Nanobody design against N5-carboxyaminoimidazole ribonucleotide mutase

The target is bacterial N5-carboxyaminoimidazole ribonucleotide mutase: MDFDTVLVGIIMGSESDREVMQPAADTLKELGIPHEVNVISAHRNPRQVADYAENAKGRGLKVIIAGAGKAAALPGVVASMTPLPVIGVPVKTSDLGGMDSLLSIVQMPPGVPVACMAINGSRNAAIMAAKILATLE

The starting nanobody, numbered sequentially along the chain, is: QGQLVESGGGLVQPGGSLRLSCADAGDIDILTIMAWYRQAPGKERELVARITSRGRTNYADFVKGRFTISRDNAKSTLYLQMNSLKPEDTAMYYCARIDLSEGLNIYWGQGTRVTVSA

Computed backbone of the complex, before any changes:
Amino acid sequence: MDFDTVLVGIIMGSESDREVMQPAADTLKELGIPHEVNVISAHRNPRQVADYAENAKGRGLKVIIAGAGKAAALPGVVASMTPLPVIGVPVKTSDLGGMDSLLSIVQMPPGVPVACMAINGSRNAAIMAAKILATLE
Amino acid sequence: QGQLVESGGGLVQPGGSLRLSCADAGDIDILTIMAWYRQAPGKERELVARITSRGRTNYADFVKGRFTISRDNAKSTLYLQMNSLKPEDTAMYYCARIDLSEGLNIYWGQGTRVTVSA
């Protein structure tokens, strides 16, 4: 019996996104769903993002929640490199209120989808992940 | 949707065992999770264990290895077998039904008290 296999990966583009993304981690903890939290910048650490995305399925992850603000490339980049479902969380920004992060996440090309939550909607990202896991089991 | 009714709590010495039961008349579907939570005086309620409709279980780090959650579908009863009990396990234990289809609603039982002391 494997009690500790991590099933959901929460990633964010910057440490400044942690407050917005914390409700996702809190919700998964409340539901008893094993998860991990990592800060990986798509613009500054693209090789780390590729490594994470390409190895996630092999590590046992089933869903990735990716949060980012401004030119929010992280969810889309991850989605292009993993077979796992990716749930995007647009983080509110001071300059454009999150419109930039929202549009950066939702406007994915055919074949590379990201399922996007509302601006700052990380709790709902966790609930969606829980629903996905429930249907797998 | 049935009422959740817990039983099996009591006073037990450290190292002892208890088996908690929770009668649940409601049907379980793929979006239903059954769980045990606990709350010690002055602390927030915390998850102890959960089980999905297909039998997948997860445990909080502090109880893994000592407790086993299970469900008897024929009797519509949820169980928590608690072994190697410690004084820090003293709490009110709640049966919970988590319904993901209704926007994450958690339905609570009234609780059963577990006291671990010499």

Every structure and binding outcome here comes from computational prediction, and none is measured.

Trial 1 makes two CDR3 swaps, I98Y and L104H, and predicted affinity falls. Both replace aliphatic side chains with more polar rings. Neither the starting nanobody nor this variant can be placed reliably on the target, so there are no contacts to explain the drop. The start remains the incumbent, the design on which the next swaps are made.

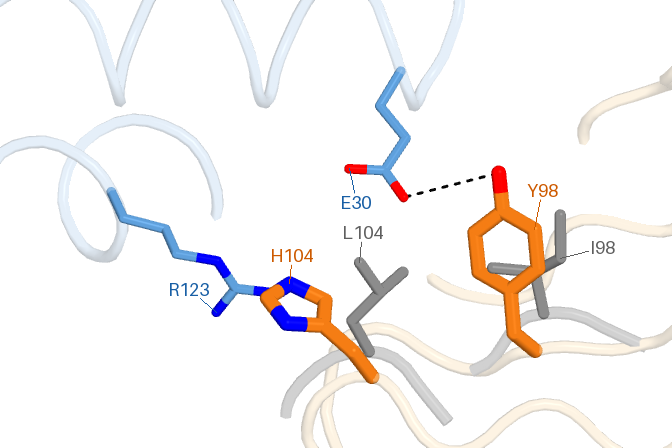
I98Y and L104H near target Glu30 and Arg123, with the old binder laid onto the new pose, old side chains in gray, new ones in orange and target residues in blue. The close-ups each come from a single predicted structure, whose polar contacts are dashed; the description keeps to bonds found in a majority of the models.

Trial 2 pairs R50H with R54Q in CDR2, and the predicted effect is negative. The loop gives up two positive charges, but the binding mode is uncertain before and after, so the cause stays open. Both swaps are dropped.

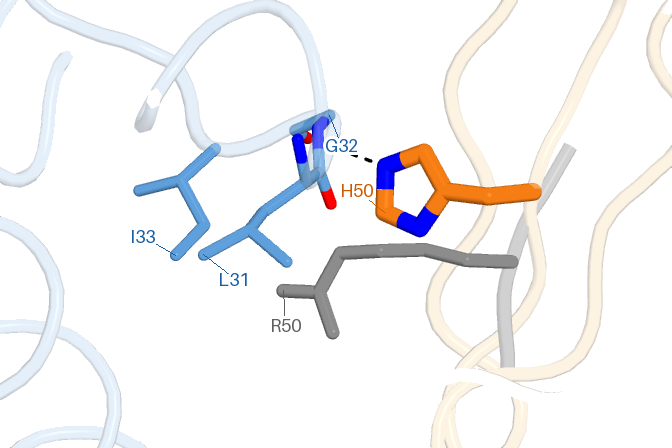
R50H beside target Leu31, Gly32 and Ile33.

Trial 3 combines I30V in CDR1 with T52F in CDR2, and the modelled interface improves. A well-defined complex appears, with binder Val30 against target Thr135 and binder Phe52 against target Leu133. Replacing a small polar threonine with an aromatic ring plausibly provides a hydrophobic anchor on this helix, though this trial alone cannot separate the swaps. The pair becomes part of the incumbent.

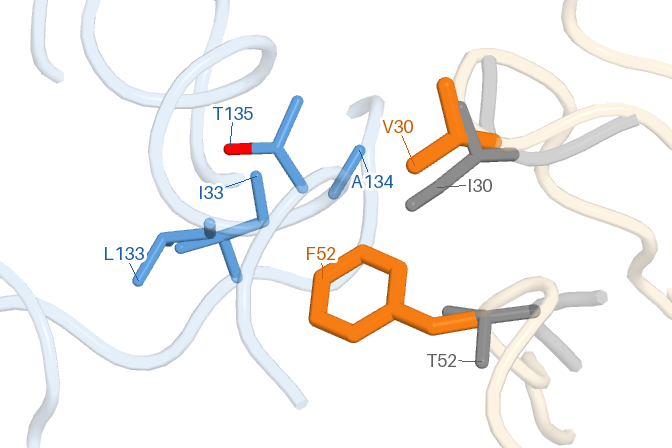
I30V and T52F with target Ile33, Leu133, Ala134 and Thr135.

In trial 4, R54G in CDR2 leaves predicted binding essentially unchanged. Binder Arg54 hydrogen bonds to the backbone of target Thr135 and Leu136 and rests on Glu137, whereas glycine only grazes Glu137. Those bonds apparently add little net benefit, perhaps because water can satisfy the same groups. The incumbent keeps its arginine.

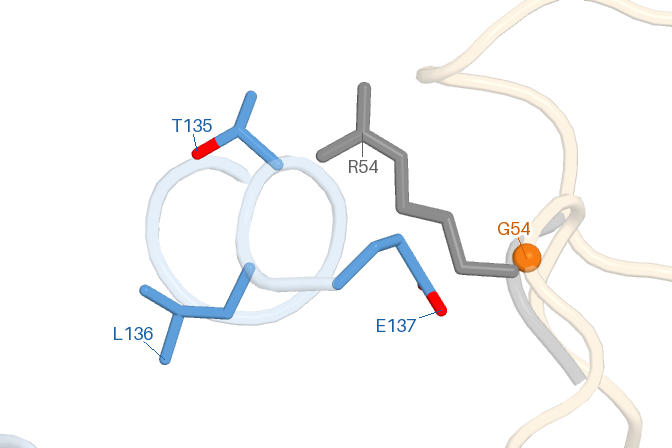
R54G next to target Thr135, Leu136 and Glu137.

Trial 5 is M34T in CDR1, and the predicted effect is neutral. Neither methionine nor the smaller threonine makes lasting contact with the target. Binder Arg50 loses its packing against target Gly32 at no evident cost, and the swap is not kept.

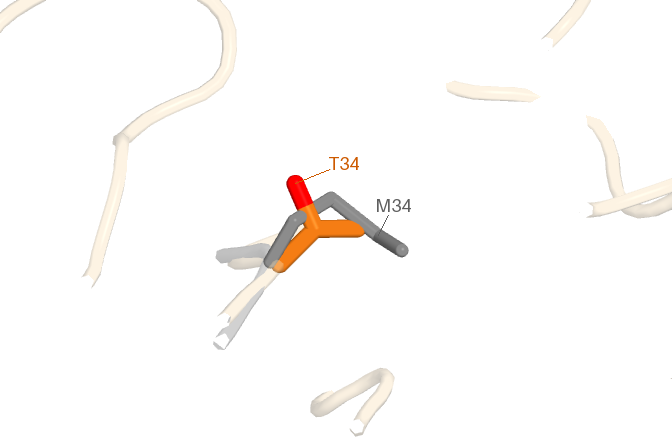
M34T, with no target residue close enough to draw.

With N105E in CDR3, trial 6 leaves predicted affinity about where it was. Neither side chain consistently reaches the target, which probably explains why the added negative charge matters so little. Binder Asn105 stays.

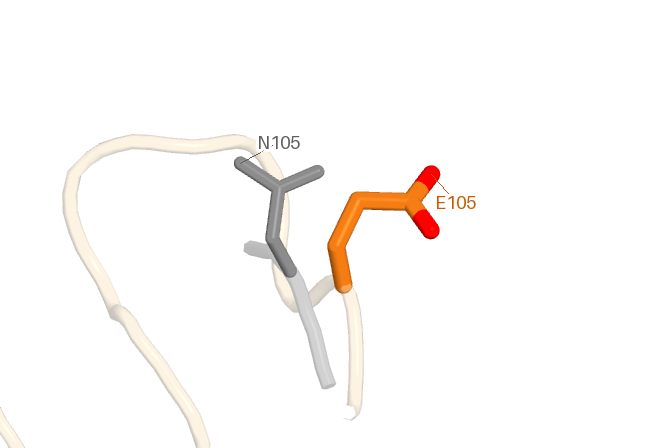
N105E, with no target residue within drawing range.

Trial 7 reverses the earlier CDR1 swap with V30I, and predicted binding holds roughly steady. Either branched side chain sits against target Thr135, and binder Leu100 picks up a contact with target Leu31. This variant differs from the start only by T52F, so the gain in trial 3 can be traced to the phenylalanine. The incumbent retains Val30.

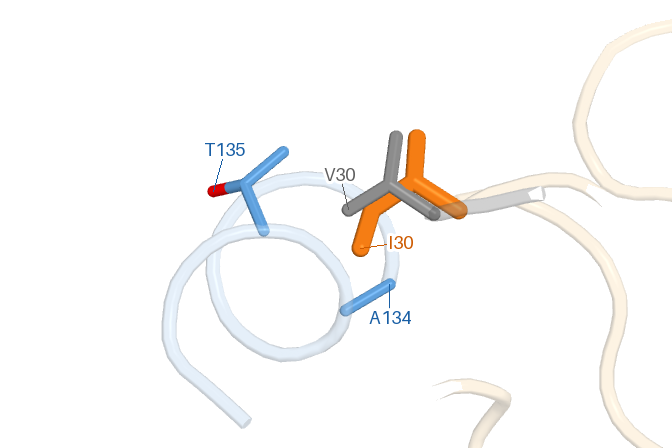
V30I beside target Ala134 and Thr135.

Trial 8 makes R56L in CDR2 and L100M in CDR3, with no appreciable change in predicted affinity. Binder Arg56 touches target Leu7 but lies near the like charge of target Lys62, while leucine contacts target Met1 instead. At binder position 100, methionine covers target Ala130 and Lys131 just as leucine does. Both swaps may be harmless, or their effects may cancel. Neither is carried forward.

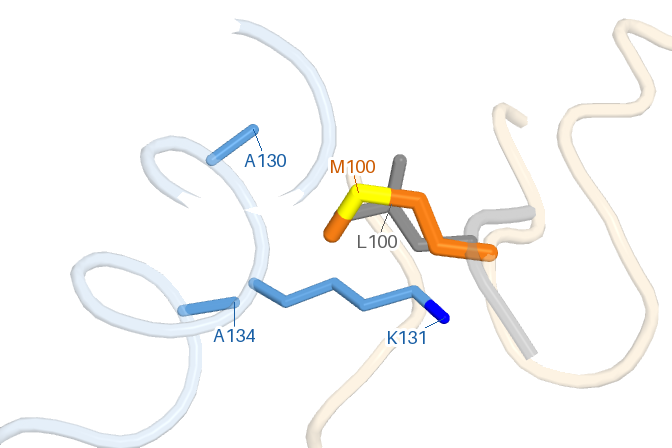
L100M with target Ala130, Lys131 and Ala134.

Trial 9 tries L104R in CDR3, and predicted affinity falls sharply. Binder Leu104 lies against target Leu31 and Ile127, a hydrophobic patch formed by two helices. With arginine there, the nanobody no longer has a dependable placement. The likely problem is that a charged group must shed water to occupy a surface that offers little in return. Leucine stays.

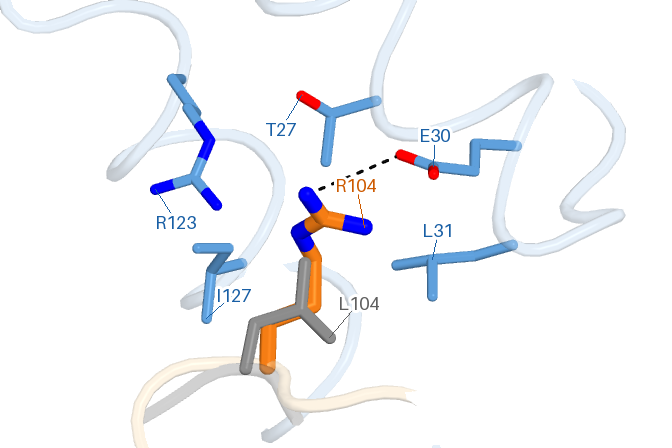
L104R among target Thr27, Glu30, Leu31, Arg123 and Ile127.

Trial 10 brings R54Y and Y59P into CDR2, and predicted binding is reduced. The complex becomes uncertain, so the pair is discarded. Losing the hydrogen bonds of binder Arg54 is unlikely to be the whole reason, since glycine is tolerated there. Tyrosine may be awkward at that site, or proline may distort the backbone at binder position 59, even though Tyr59 has no persistent target contact.

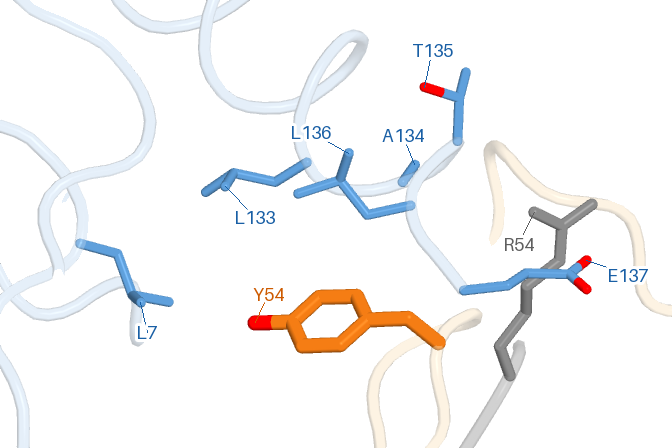
R54Y near target Leu7 and the stretch from Leu133 to Glu137.

In trial 11 the swap is R50W in CDR2, and the modelled interface deteriorates. Binder Arg50 lies against target Gly32 and hydrogen bonds to its backbone, while the tryptophan variant has no clear binding mode. Glycine allows a close approach, and a broad, rigid indole may be too bulky for it. The incumbent stands.

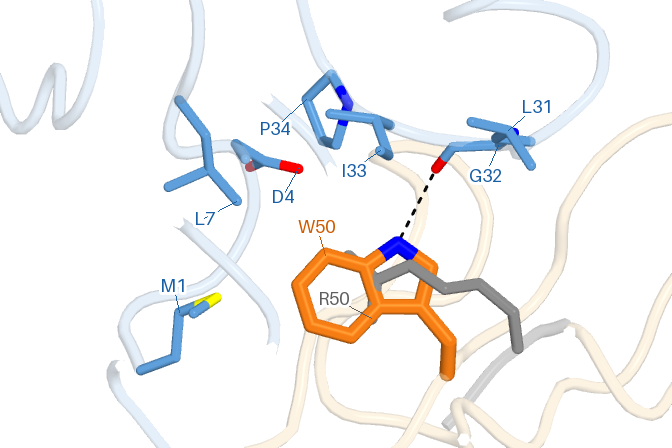
R50W with nearby target residues, including Leu7, Leu31, Gly32, Ile33 and Pro34.

Trial 12 is L100Y in CDR3, and predicted affinity decreases. Tyrosine keeps leucine's contacts with target Ala130 and Lys131 and adds Ile127 and Ala134. Elsewhere, binder Glu44 forms a salt bridge with target Lys29, binder Leu47 meets target Phe3, and binder Arg50 bonds to the backbone of target Leu31. However, binder Leu31, Arg50 and Phe52 lose their packing against target Lys131, Gly32 and Leu133, respectively. The ring seems to push the nanobody into a poorer fit despite the new contacts, and it is not kept.

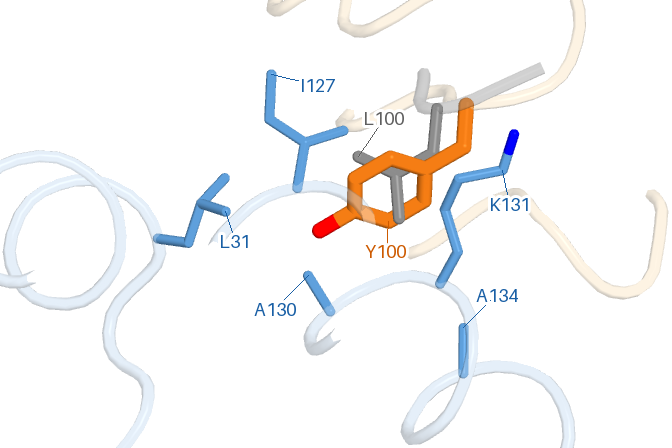
L100Y with target Leu31, Ile127, Ala130, Lys131 and Ala134.

Trial 13 makes N58F in CDR2, and predicted affinity rises. Asparagine hydrogen bonds to the backbone of target Gly32 and touches Pro34, while phenylalanine gives up the bond and lies against both. Glycine and proline offer a surface that plausibly suits a flat, nonpolar ring. Binder Arg50 also gains a bond to the backbone of target Leu31, while binder Leu47 and Ile106 lose touch with target Gly32 and Glu30, respectively. Phe58 joins the incumbent.

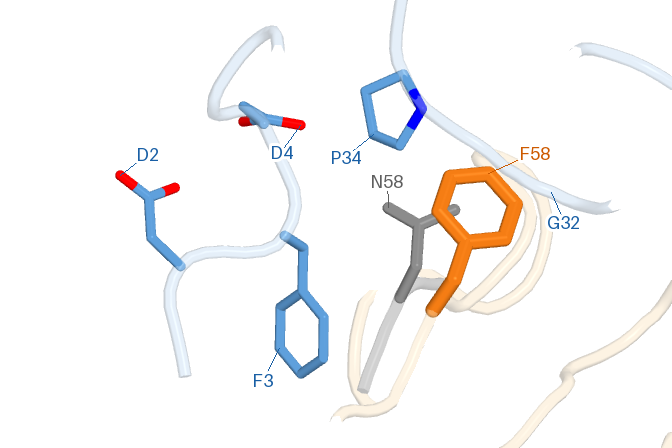
N58F near target Asp2, Phe3, Asp4, Gly32 and Pro34.

Trial 14 introduces G55Y in CDR2, and the predicted effect is strongly negative. Binder Gly55 has no regular contact with the target, yet the tyrosine variant cannot be positioned reliably. Glycine may permit a turn geometry that tyrosine resists, or there may be no room for a ring. The glycine is retained.

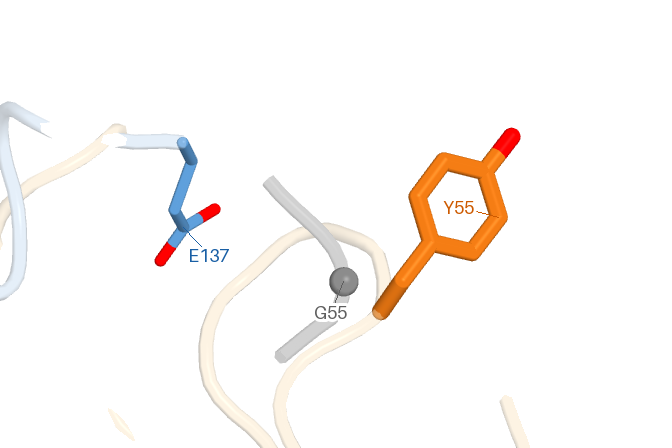
G55Y beside target Glu137.

Trial 15 makes E102Y in CDR3, and predicted binding is improved. Neither residue steadily engages the target, so direct contacts do not explain the gain. Elsewhere, binder Arg56 forms a salt bridge with target Glu137, and binder Phe52 comes away from target Leu133. The benefit may be indirect, through loop shape or overall charge. Tyr102 is carried forward.

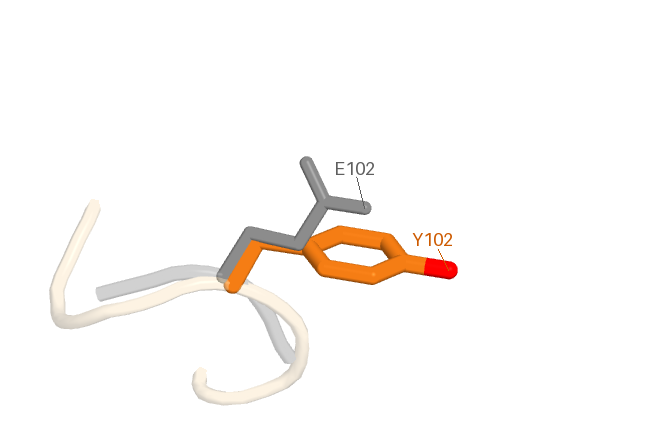
E102Y, with no target residue near enough to show.

Trial 16 combines I33L in CDR1 with R50V in CDR2, and predicted affinity increases. Binder Leu33 just brushes target Ala134, where isoleucine had no lasting contact. Binder Val50 still sits against target Gly32 but lacks arginine's bonds to the backbone of target Leu31 and Gly32. Binder Phe52 now packs against target Ile33 and Leu133, and binder Leu47 regains target Gly32 as binder Phe58 leaves it. A compact valine may let the hydrophobic surfaces settle together, but either swap could be responsible. Both enter the incumbent.

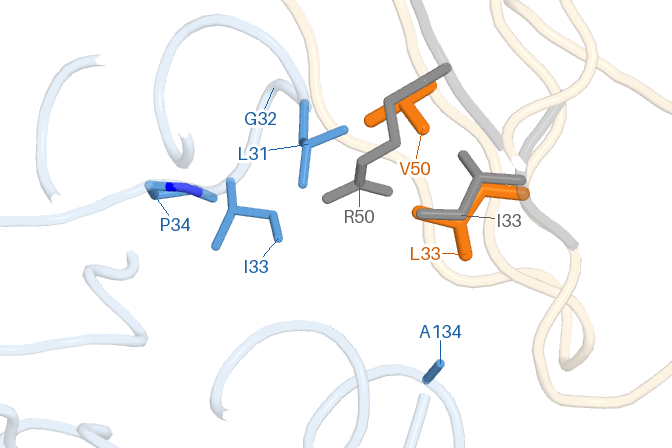
R50V and I33L with target Leu31, Gly32, Ile33, Pro34 and Ala134.

Trial 17 is R56H in CDR2, and the modelled interface deteriorates severely. Binder Arg56 by now forms salt bridges with target Asp2 and Glu137, and also has packing and a backbone-to-backbone hydrogen bond with Glu137. Histidine manages only a hydrogen bond to that residue's backbone. Binder Phe52 loses its contact with target Glu137, and binder Arg54 its backbone bond to it. A shorter, mostly neutral side chain probably cannot bridge the two acids. Leucine may have been tolerated in trial 8 because those salt bridges had not yet formed. Arginine stays.

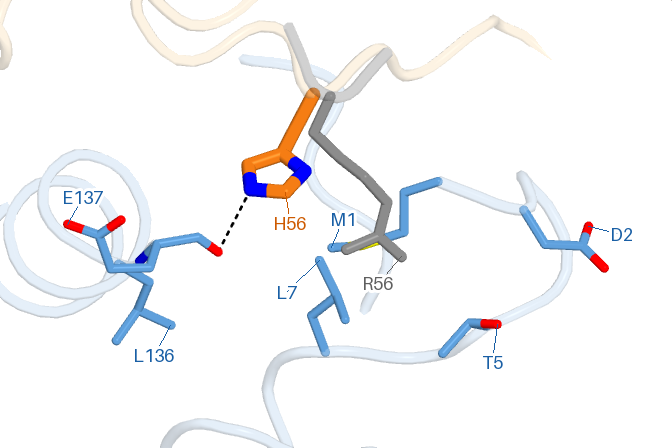
R56H with target Met1, Asp2, Thr5, Leu7, Leu136 and Glu137.

The best design overall comes from trial 16. It carries I30V, I33L, R50V, T52F, N58F and E102Y, has a confidently modelled interface, and shows far better predicted binding than the start.

Its sequence is: QGQLVESGGGLVQPGGSLRLSCADAGDIDVLTLMAWYRQAPGKERELVAVIFSRGRTFYADFVKGRFTISRDNAKSTLYLQMNSLKPEDTAMYYCARIDLSYGLNIYWGQGTRVTVSA

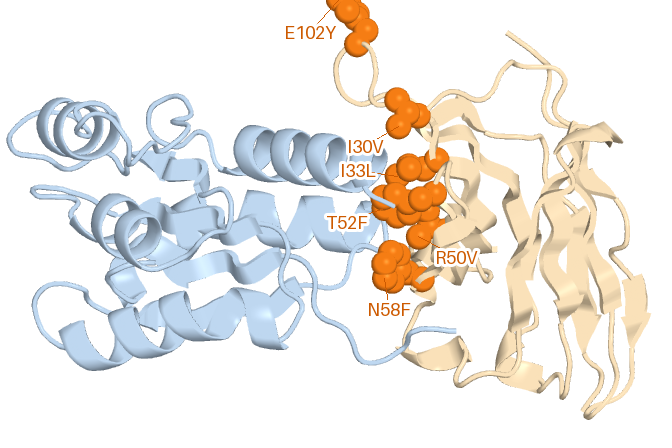
The whole final complex, with the target in pale blue, the binder in pale orange and side chains that differ from the start as orange spheres.

For this target, the predictions favor a mostly hydrophobic binding face with charge at one edge. In CDR2, that means phenylalanine at 52 against target Ile33, Leu133, Ala134 and Glu137, and another at 58 against target Leu7 and Pro34. Binder Arg56 supplies the long, positive side chain that pairs with target Asp2 and Glu137. Target Gly32 is covered by the binder's aliphatic Leu47 and Val50, though the valine is tested only together with binder Leu33.

In CDR3, the predictions favor nonpolar, nonaromatic side chains at the contact sites: Leu104 on target Leu31 and Ile127, and Leu100 on target Ala130 and Lys131. Binder Ile98 and Ile106 extend this surface to target Leu31 and Glu30, and framework Tyr37 bonds to the backbone of that glutamate. Away from direct contact, tyrosine is preferred over glutamate at binder position 102. In CDR1, Leu31 rests on target Lys131, and either valine or isoleucine serves at 30.

The binder changes to avoid, on these predictions, are arginine at 104, bulky rings at 50, 55 or 100, histidine at 56, and tyrosine at 54 combined with proline at 59. Extra contacts or hydrogen bonds do not by themselves raise predicted affinity, and the fit of the whole face appears to matter more.